# Minibinder design against RuvC

The target was the crossover junction endodeoxyribonuclease RuvC from Bdellovibrionales.

Target sequence: MIILGIDPGSRFLGYGVVSVQGTKMTPIDYGVLKFDPDVPLSERLQSIGLGVRELFDRYKPEHLSLEKIFLGKNADSAFKMGHARGVVIYESLLANCKVYEYATRVVKKGITGNGGAEKEHVRLVVRNMLQIGPVKSLDASDALAMACFHATQLRMIDLKQRSKQQELA

Starting binder: ERERLVRELEELRRERKRRRLEVEGLEVLVEFTGPDDPSPDPDYVEATVYIRFGNRSLTQYSENPGMTAEEVAERLERLARYMQQ

Here is the predicted structure of the unmutated complex.
Amino acid sequence: MIILGIDPGSRFLGYGVVSVQGTKMTPIDYGVLKFDPDVPLSERLQSIGLGVRELFDRYKPEHLSLEKIFLGKNADSAFKMGHARGVVIYESLLANCKVYEYATRVVKKGITGNGGAEKEHVRLVVRNMLQIGPVKSLDASDALAMACFHATQLRMIDLKQRSKQQELA
Amino acid sequence: ERERLVRELEELRRERKRRRLEVEGLEVLVEFTGPDDPSPDPDYVEATVYIRFGNRSLTQYSENPGMTAEEVAERLERLARYMQQ
Repeated sequence: MIILGIDPGSRFLGYGVVSVQGTKMTPIDYGVLKFDPDVPLSERLQSIGLGVRELFDRYKPEHLSLEKIFLGKNADSAFKMGHARGVVIYESLLANCKVYEYATRVVKKGITGNGGAEKEHVRLVVRNMLQIGPVKSLDASDALAMACFHATQLRMIDLKQRSKQQELA
Repeated sequence: ERERLVRELEELRRERKRRRLEVEGLEVLVEFTGPDDPSPDPDYVEATVYIRFGNRSLTQYSENPGMTAEEVAERLERLARYMQQ
């Protein structure tokens, strides 16, 4: 199974691609999409969509692991992130990729044991889990963390899906 | 044309260079670099793709060293088609 993790943003979008077989996680690719901050948000959203579409076409992930929106200290930034996030979800559904959403604190707790963990600590743990060298971008690291956390949830998701199908049948 | 693009990208990748190219009518900038730190893998290459269309731009930076010239060519052609839609 291929999982795509995304750390959405209107200027920087982190992505992480992980292959999962049983309990084994193999990193496929990770990096950052950057968009021009000097163009209007509407034009940036098109670039976000095109960039993300290329990721879906290239890696053909079965599941998308996406961070839930948190309305923090700046409503304008949260609003722009919501737009970017909406584009990502739209492209995922066009690619027949199932969307799973996780709160940042839940992901941090699942990865490090501490829901308030610093980003650097999360990056260190992700590197160890995937057996990879330094990850230069924190956006890429956060996206990998989203993918890795989702991978740890696959058994519970599968059990829930089977129970629901039996109930409806 | 794909074959010609791939040969050019193979040269850039091997030499760790950057070059402006025209792909399906769009100007792109492709850059291949080695690691910032010393690396035990001499074949490690990072790829950065900069695509411009009108006043829009998209930069993709991959940290995974496995990207081949063929994969970069496919990416460039796909993105160029998308940018023209």

Every structure and binding outcome here was computed, not measured.

## The strand pairing and its flanks

Round 1 tried T59K in binder strand 4, where Thr59 lay against target Lys34 and paired with its backbone. Predicted affinity showed no real departure from the starting design, which remained the reference. Lysine kept both interactions, suggesting that the backbone mattered more than the side chain here.

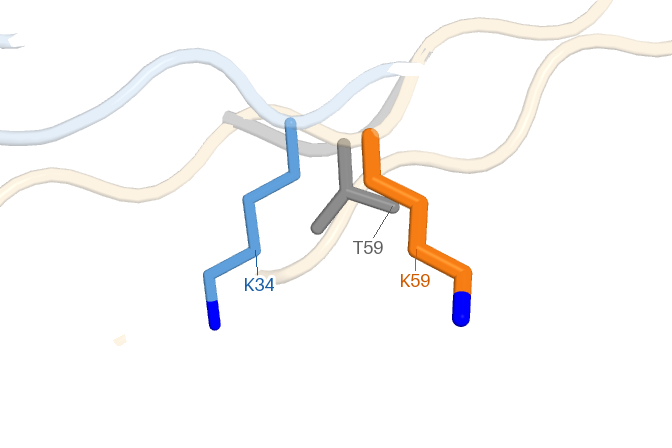
T59K beside target Lys34, with the old side chain gray, the new one orange and target residues blue. These views use one predicted model apiece and draw its polar contacts as dashes; some don't hold up in repeat predictions, and the text doesn't count them.

Round 2 combined E46Y+R56K. Binder Glu46, in strand 3, had a salt bridge to target Lys136, and Arg56, in strand 4, hydrogen-bonded to target Gln46. The pair improved predicted binding and became the reference. The new tyrosine only grazed target Pro134, and the lysine rested against target Gln46 without the hydrogen bond. Binder Leu58 also reached target Leu33, and binder Arg78 bridged to target Asp57. Neither swap could be credited separately.

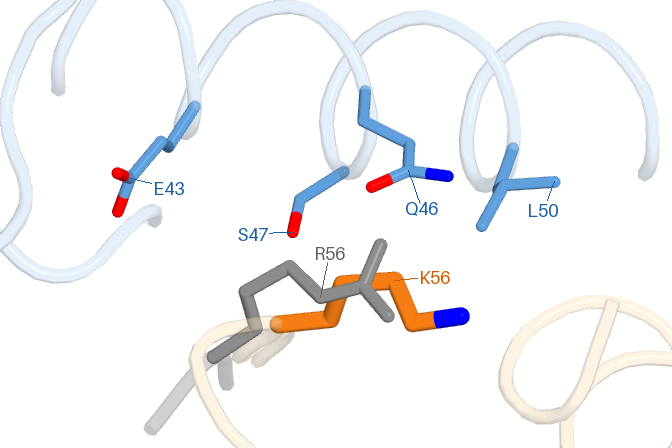
R56K with target Glu43, Gln46, Ser47 and Leu50.

## The binder's loops and helix 2

Round 3 made D36N+E63K+E74A+R78E. In the binder's loops, Asp36 bridged to target Lys136, while Glu63 paired with target Tyr30 and hydrogen-bonded to the backbone of target Lys136 and Ser137. In helix 2, Glu74 brushed target Arg58, and Arg78 met target Glu54 and Asp57. According to the model, binding decreased, and no reliable pose emerged. Either charge reversal could have been responsible.

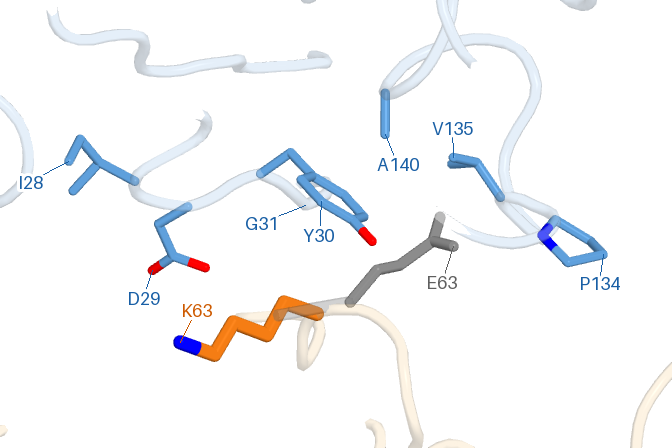
E63K with target Asp29, Tyr30, Gly31, Pro134 and Val135.

Round 4 tested R75E in helix 2. Binder Arg75 formed salt bridges with target Asp29 and Glu54 and a hydrogen bond with target Tyr59, though it sat near target Arg58. The likely result was a large loss of affinity. The binder could not be placed with confidence, plausibly because the two target carboxylates repelled a third.

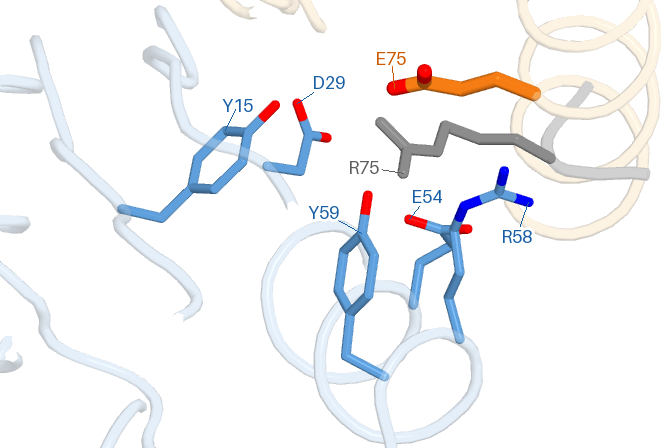
R75E with target Asp29, Glu54, Arg58 and Tyr59.

Round 5 tried R78K, replacing the binder arginine that lay across target Glu54 and Asp57 and bridged to the latter. Predicted affinity declined from the reference. Lysine kept the salt bridge but made less contact with target Asp57, so charge alone seemed not to replace arginine's broad guanidinium group. Binder Asp36 also lost its bridge to target Lys136.

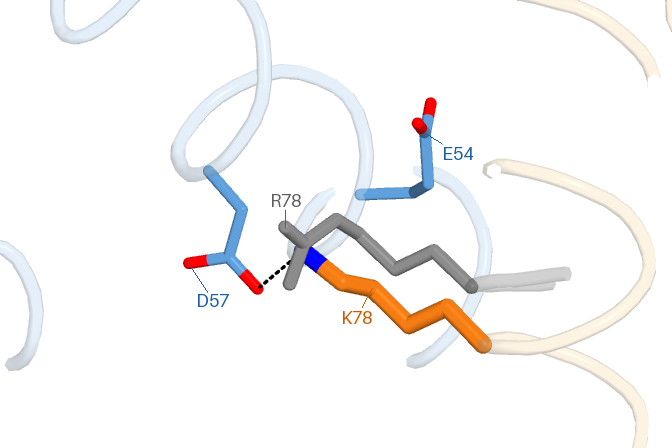
R78K with target Glu54 and Asp57.

Round 6 paired E63K+R75E, changing the binder's links to target Tyr30 and the Lys136 loop, and to target Asp29 and Glu54. Together they lowered predicted binding, leaving no dependable pose. The decline was smaller than for R75E alone, but with both poses uncertain, this was no evidence of compensation.

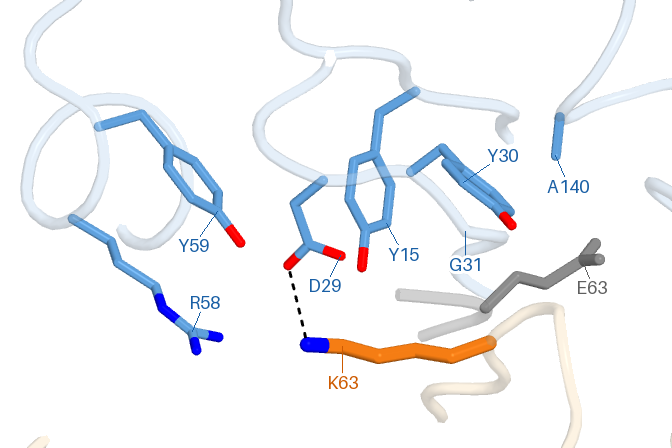
E63K with target Asp29, Tyr30, Gly31 and Ala140.

Round 7 made Q85R at the binder's C-terminus, where glutamine lightly touched target Gln46 and Arg53. In the model, the swap decreased binding. The new arginine sat close to target Arg53, which suggested charge repulsion.

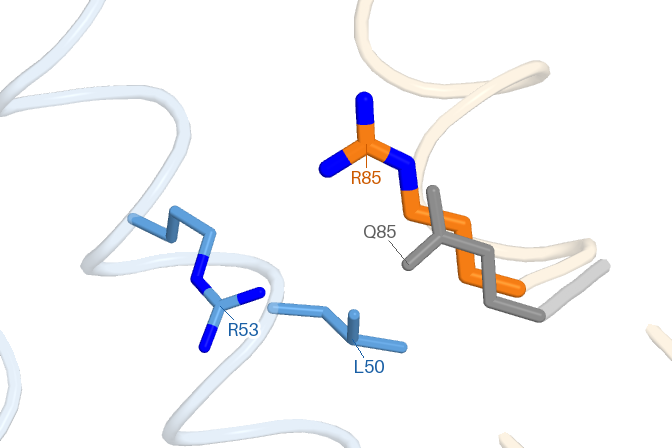
Q85R with target Leu50 and Arg53.

Round 8 tested R78Y, again replacing the binder's salt bridge partner for target Asp57. This probably cost affinity. Tyrosine covered target Glu54 and Asp57 and hydrogen-bonded to the latter, but binder Tyr82 lost its own bond to that aspartate, and binder Asn55 its bond to target Glu43. Taken with R78K, this suggested that the site preferred charge and breadth together.

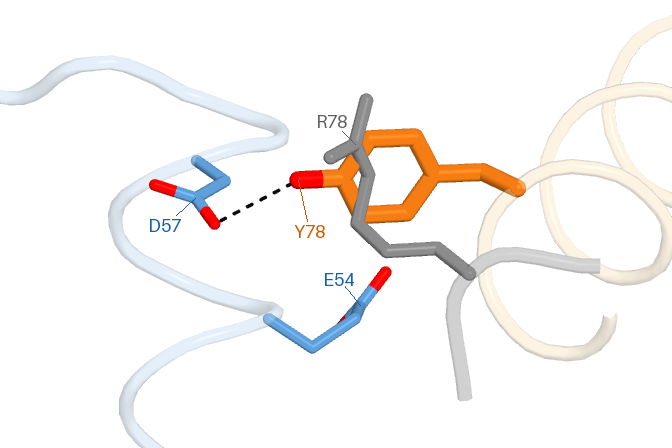
R78Y with target Glu54 and Asp57.

## Strand 4 and the loop at binder residue 38

Round 9 tried Q60R in strand 4, where binder Gln60 rested against target Leu33. Predicted affinity fell far below the reference, and no trustworthy pose was found. A long, charged side chain may have been hard to accommodate beside the leucine and near binder Arg75.

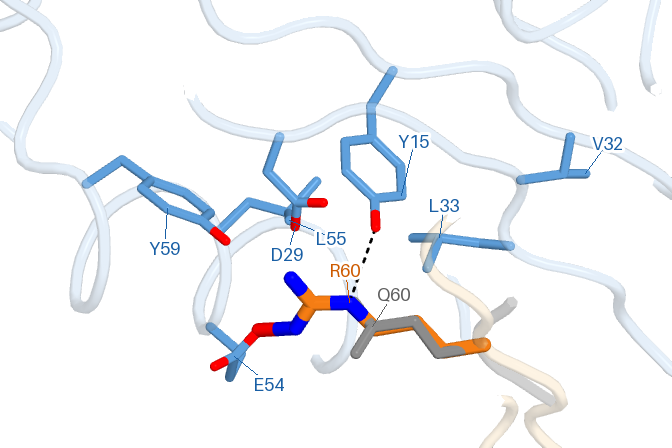
Q60R with target Tyr15, Asp29, Leu33 and Glu54.

Round 10 made P38S at a binder loop proline with no consistent target contact. It brought a large improvement in predicted binding and became the reference. Serine merely skimmed target Pro134 and Lys136, while binder Gln60 gained a hydrogen bond to target Tyr15 and binder Arg78 lost its bridge to target Asp57. These contacts hardly explained so large a gain; removing proline may have let the loop settle differently.

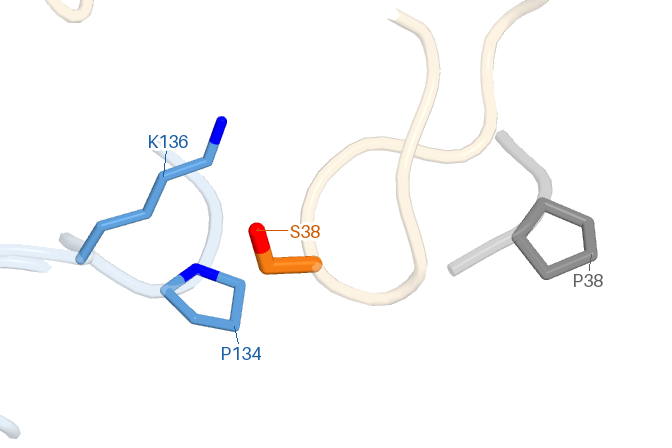
P38S with target Pro134 and Lys136, the old binder laid onto the new pose.

Round 11 tested Q60I, replacing the binder glutamine that now touched both target Leu33 and Tyr15. The model indicated a steep decrease in binding. Isoleucine kept the leucine contact but could not hydrogen-bond to the tyrosine, and binder Arg75 lost its bond to target Tyr59. Disrupting this polar network was a plausible cause.

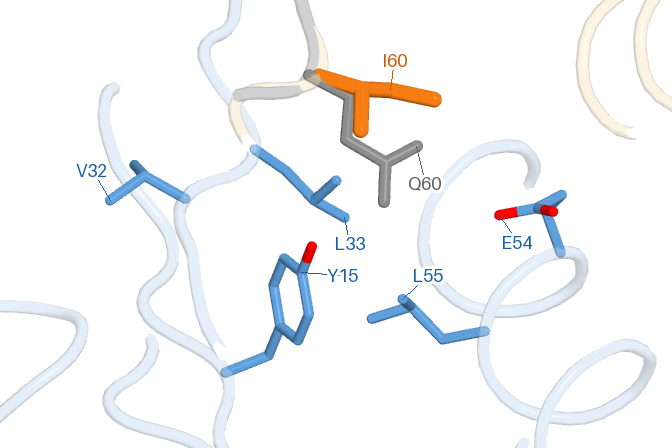
Q60I with target Tyr15, Val32, Leu33 and Glu54.

Round 12 combined Q60I+Y61A+S62N+R75M. Besides the contacts of Gln60, binder Tyr61 paired with target Val32 and hydrogen-bonded to target Lys136, and binder Ser62 bonded to target Asp29. Binder Arg75 bridged to target Asp29 and Glu54. The set probably gained affinity, and it became the reference.

In the binder, Ile60 stayed on target Leu33, Ala61 kept the backbone pairing, Asn62 bonded to both target Tyr15 and Asp29, and Met75 lay against target Glu54. Binder Phe53 newly met target Gln46, Ser47 and Leu50. Asparagine may have taken over the glutamine's polar role while methionine gave isoleucine a nonpolar neighbour, but no variant isolated either effect.

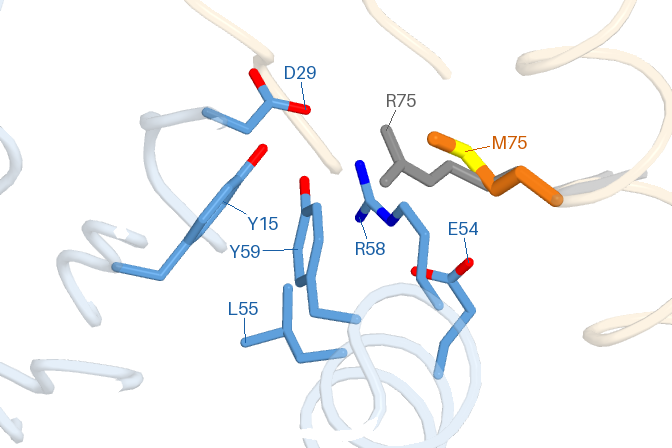
R75M with target Tyr15, Asp29, Glu54, Arg58 and Tyr59.

## The Lys136 loop and the helix face of the target

Round 13 tried Y46F in strand 3, where binder Tyr46 now leaned on target Lys136. Predicted affinity stayed about level, and the reference was unchanged. Phenylalanine made the same contact, so the hydroxyl appeared dispensable.

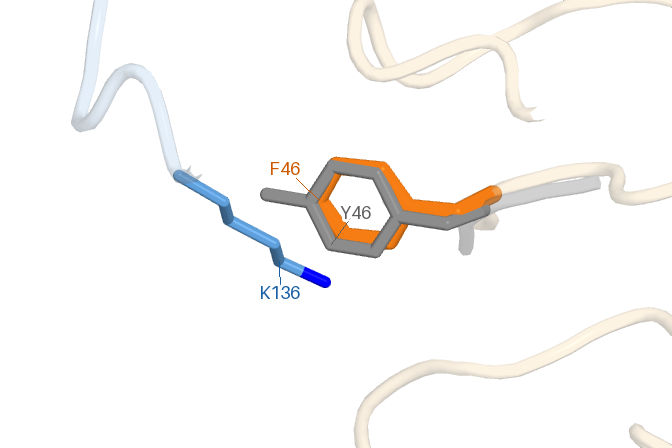
Y46F with target Lys136.

Round 14 paired Y46E+L58V. Binder Tyr46 touched target Lys136, and Leu58, in strand 4, nestled against target Phe35, Leu50 and Gly51. The swaps produced a decline in predicted binding. Glutamate regained its original salt bridge, but valine no longer reached target Leu50, and binder Phe53 came off the target helix. Lost nonpolar contact was a likely cause, though the swaps were not tested separately.

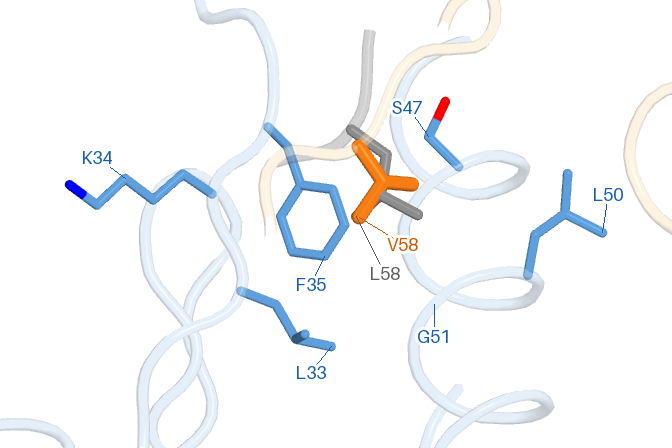
L58V with target Phe35, Ser47, Leu50 and Gly51.

Round 15 made M75K, replacing the binder methionine beside target Glu54. Modelled binding decreased. Lysine bridged to that glutamate but sat near target Arg58, and binder Phe53 again lost its helix contacts. With Ile60 nearby, this mixed-charge site seemed to suit a neutral side chain better.

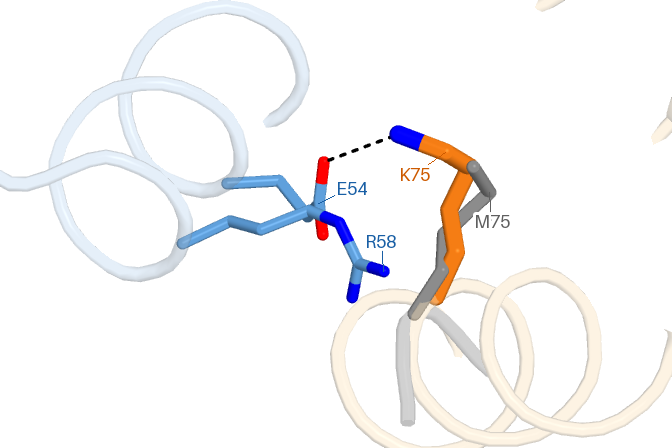
M75K with target Glu54 and Arg58.

Round 16 combined D36E+L58T+A61S+M67A. Binder Asp36 bridged to target Lys136, Leu58 contacted target Phe35, Leu50 and Gly51, and Ala61 paired with target Val32. Met67, in a binder loop, lay against target Arg58. A large loss of affinity was the probable result. Binder Glu36 and Ala67 made no consistent contact, while Ser61 kept the pairing. Binder Thr58 still touched target Phe35 and bonded to the backbone of target Ser47, but lost target Leu50. The thinner packing may have mattered, though no single swap could be blamed.

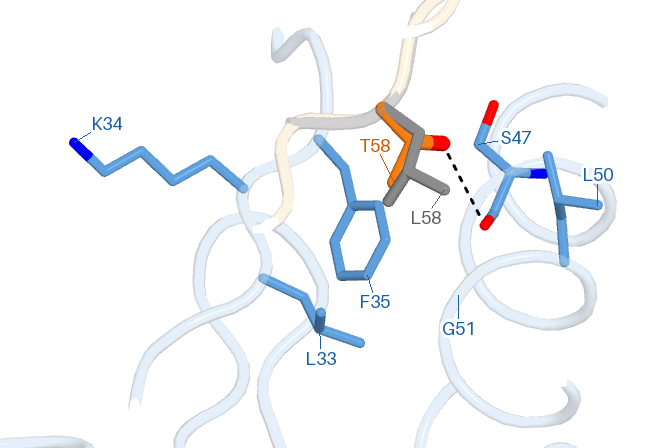
L58T with target Phe35, Ser47, Leu50 and Gly51.

## What the target favors

The best design came from round 12 and carried P38S+E46Y+R56K+Q60I+Y61A+S62N+R75M. It was predicted to bind far better than the start, with a confidently modelled interface.

Final binder: ERERLVRELEELRRERKRRRLEVEGLEVLVEFTGPDDSSPDPDYVYATVYIRFGNKSLTIANENPGMTAEEVAEMLERLARYMQQ

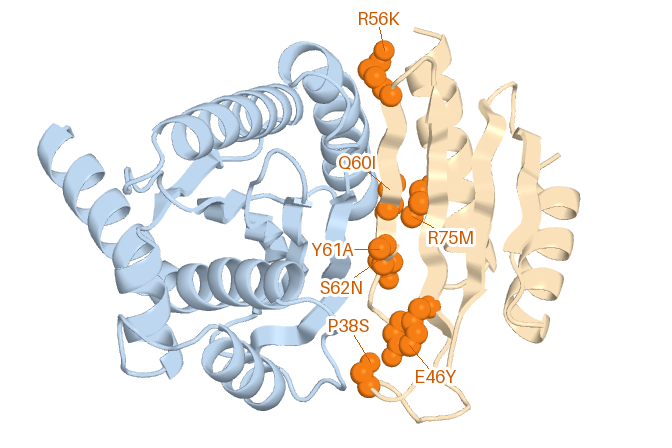
The final complex, with the target pale blue, the binder pale orange and side chains that differ from the start as orange spheres.

The predictions favored backbone pairing of binder residues 59, 61 and 63 with target Lys34, Val32 and Tyr30. Beside it, they favored sizeable nonpolar side chains around target Leu50, supplied by binder Phe53, Leu58, Leu79, Tyr82 and Met83.

Elsewhere in the binder, the preferred choices were serine over proline at 38, either tyrosine or phenylalanine at 46, Glu63 against the target's Lys136 loop, and Arg78 over target Glu54 and Asp57. Binder Ile60 was favored only in company with Ala61, Asn62 and Met75, where the asparagine supplied a hydrogen bond to target Tyr15.

The predictions argued against arginine at binder positions 60 and 85, glutamate at 75, lysine in place of Met75, and lysine or tyrosine at 78. Lysine at 63 and smaller residues at 58 were also disfavored, although they were only tested alongside other swaps.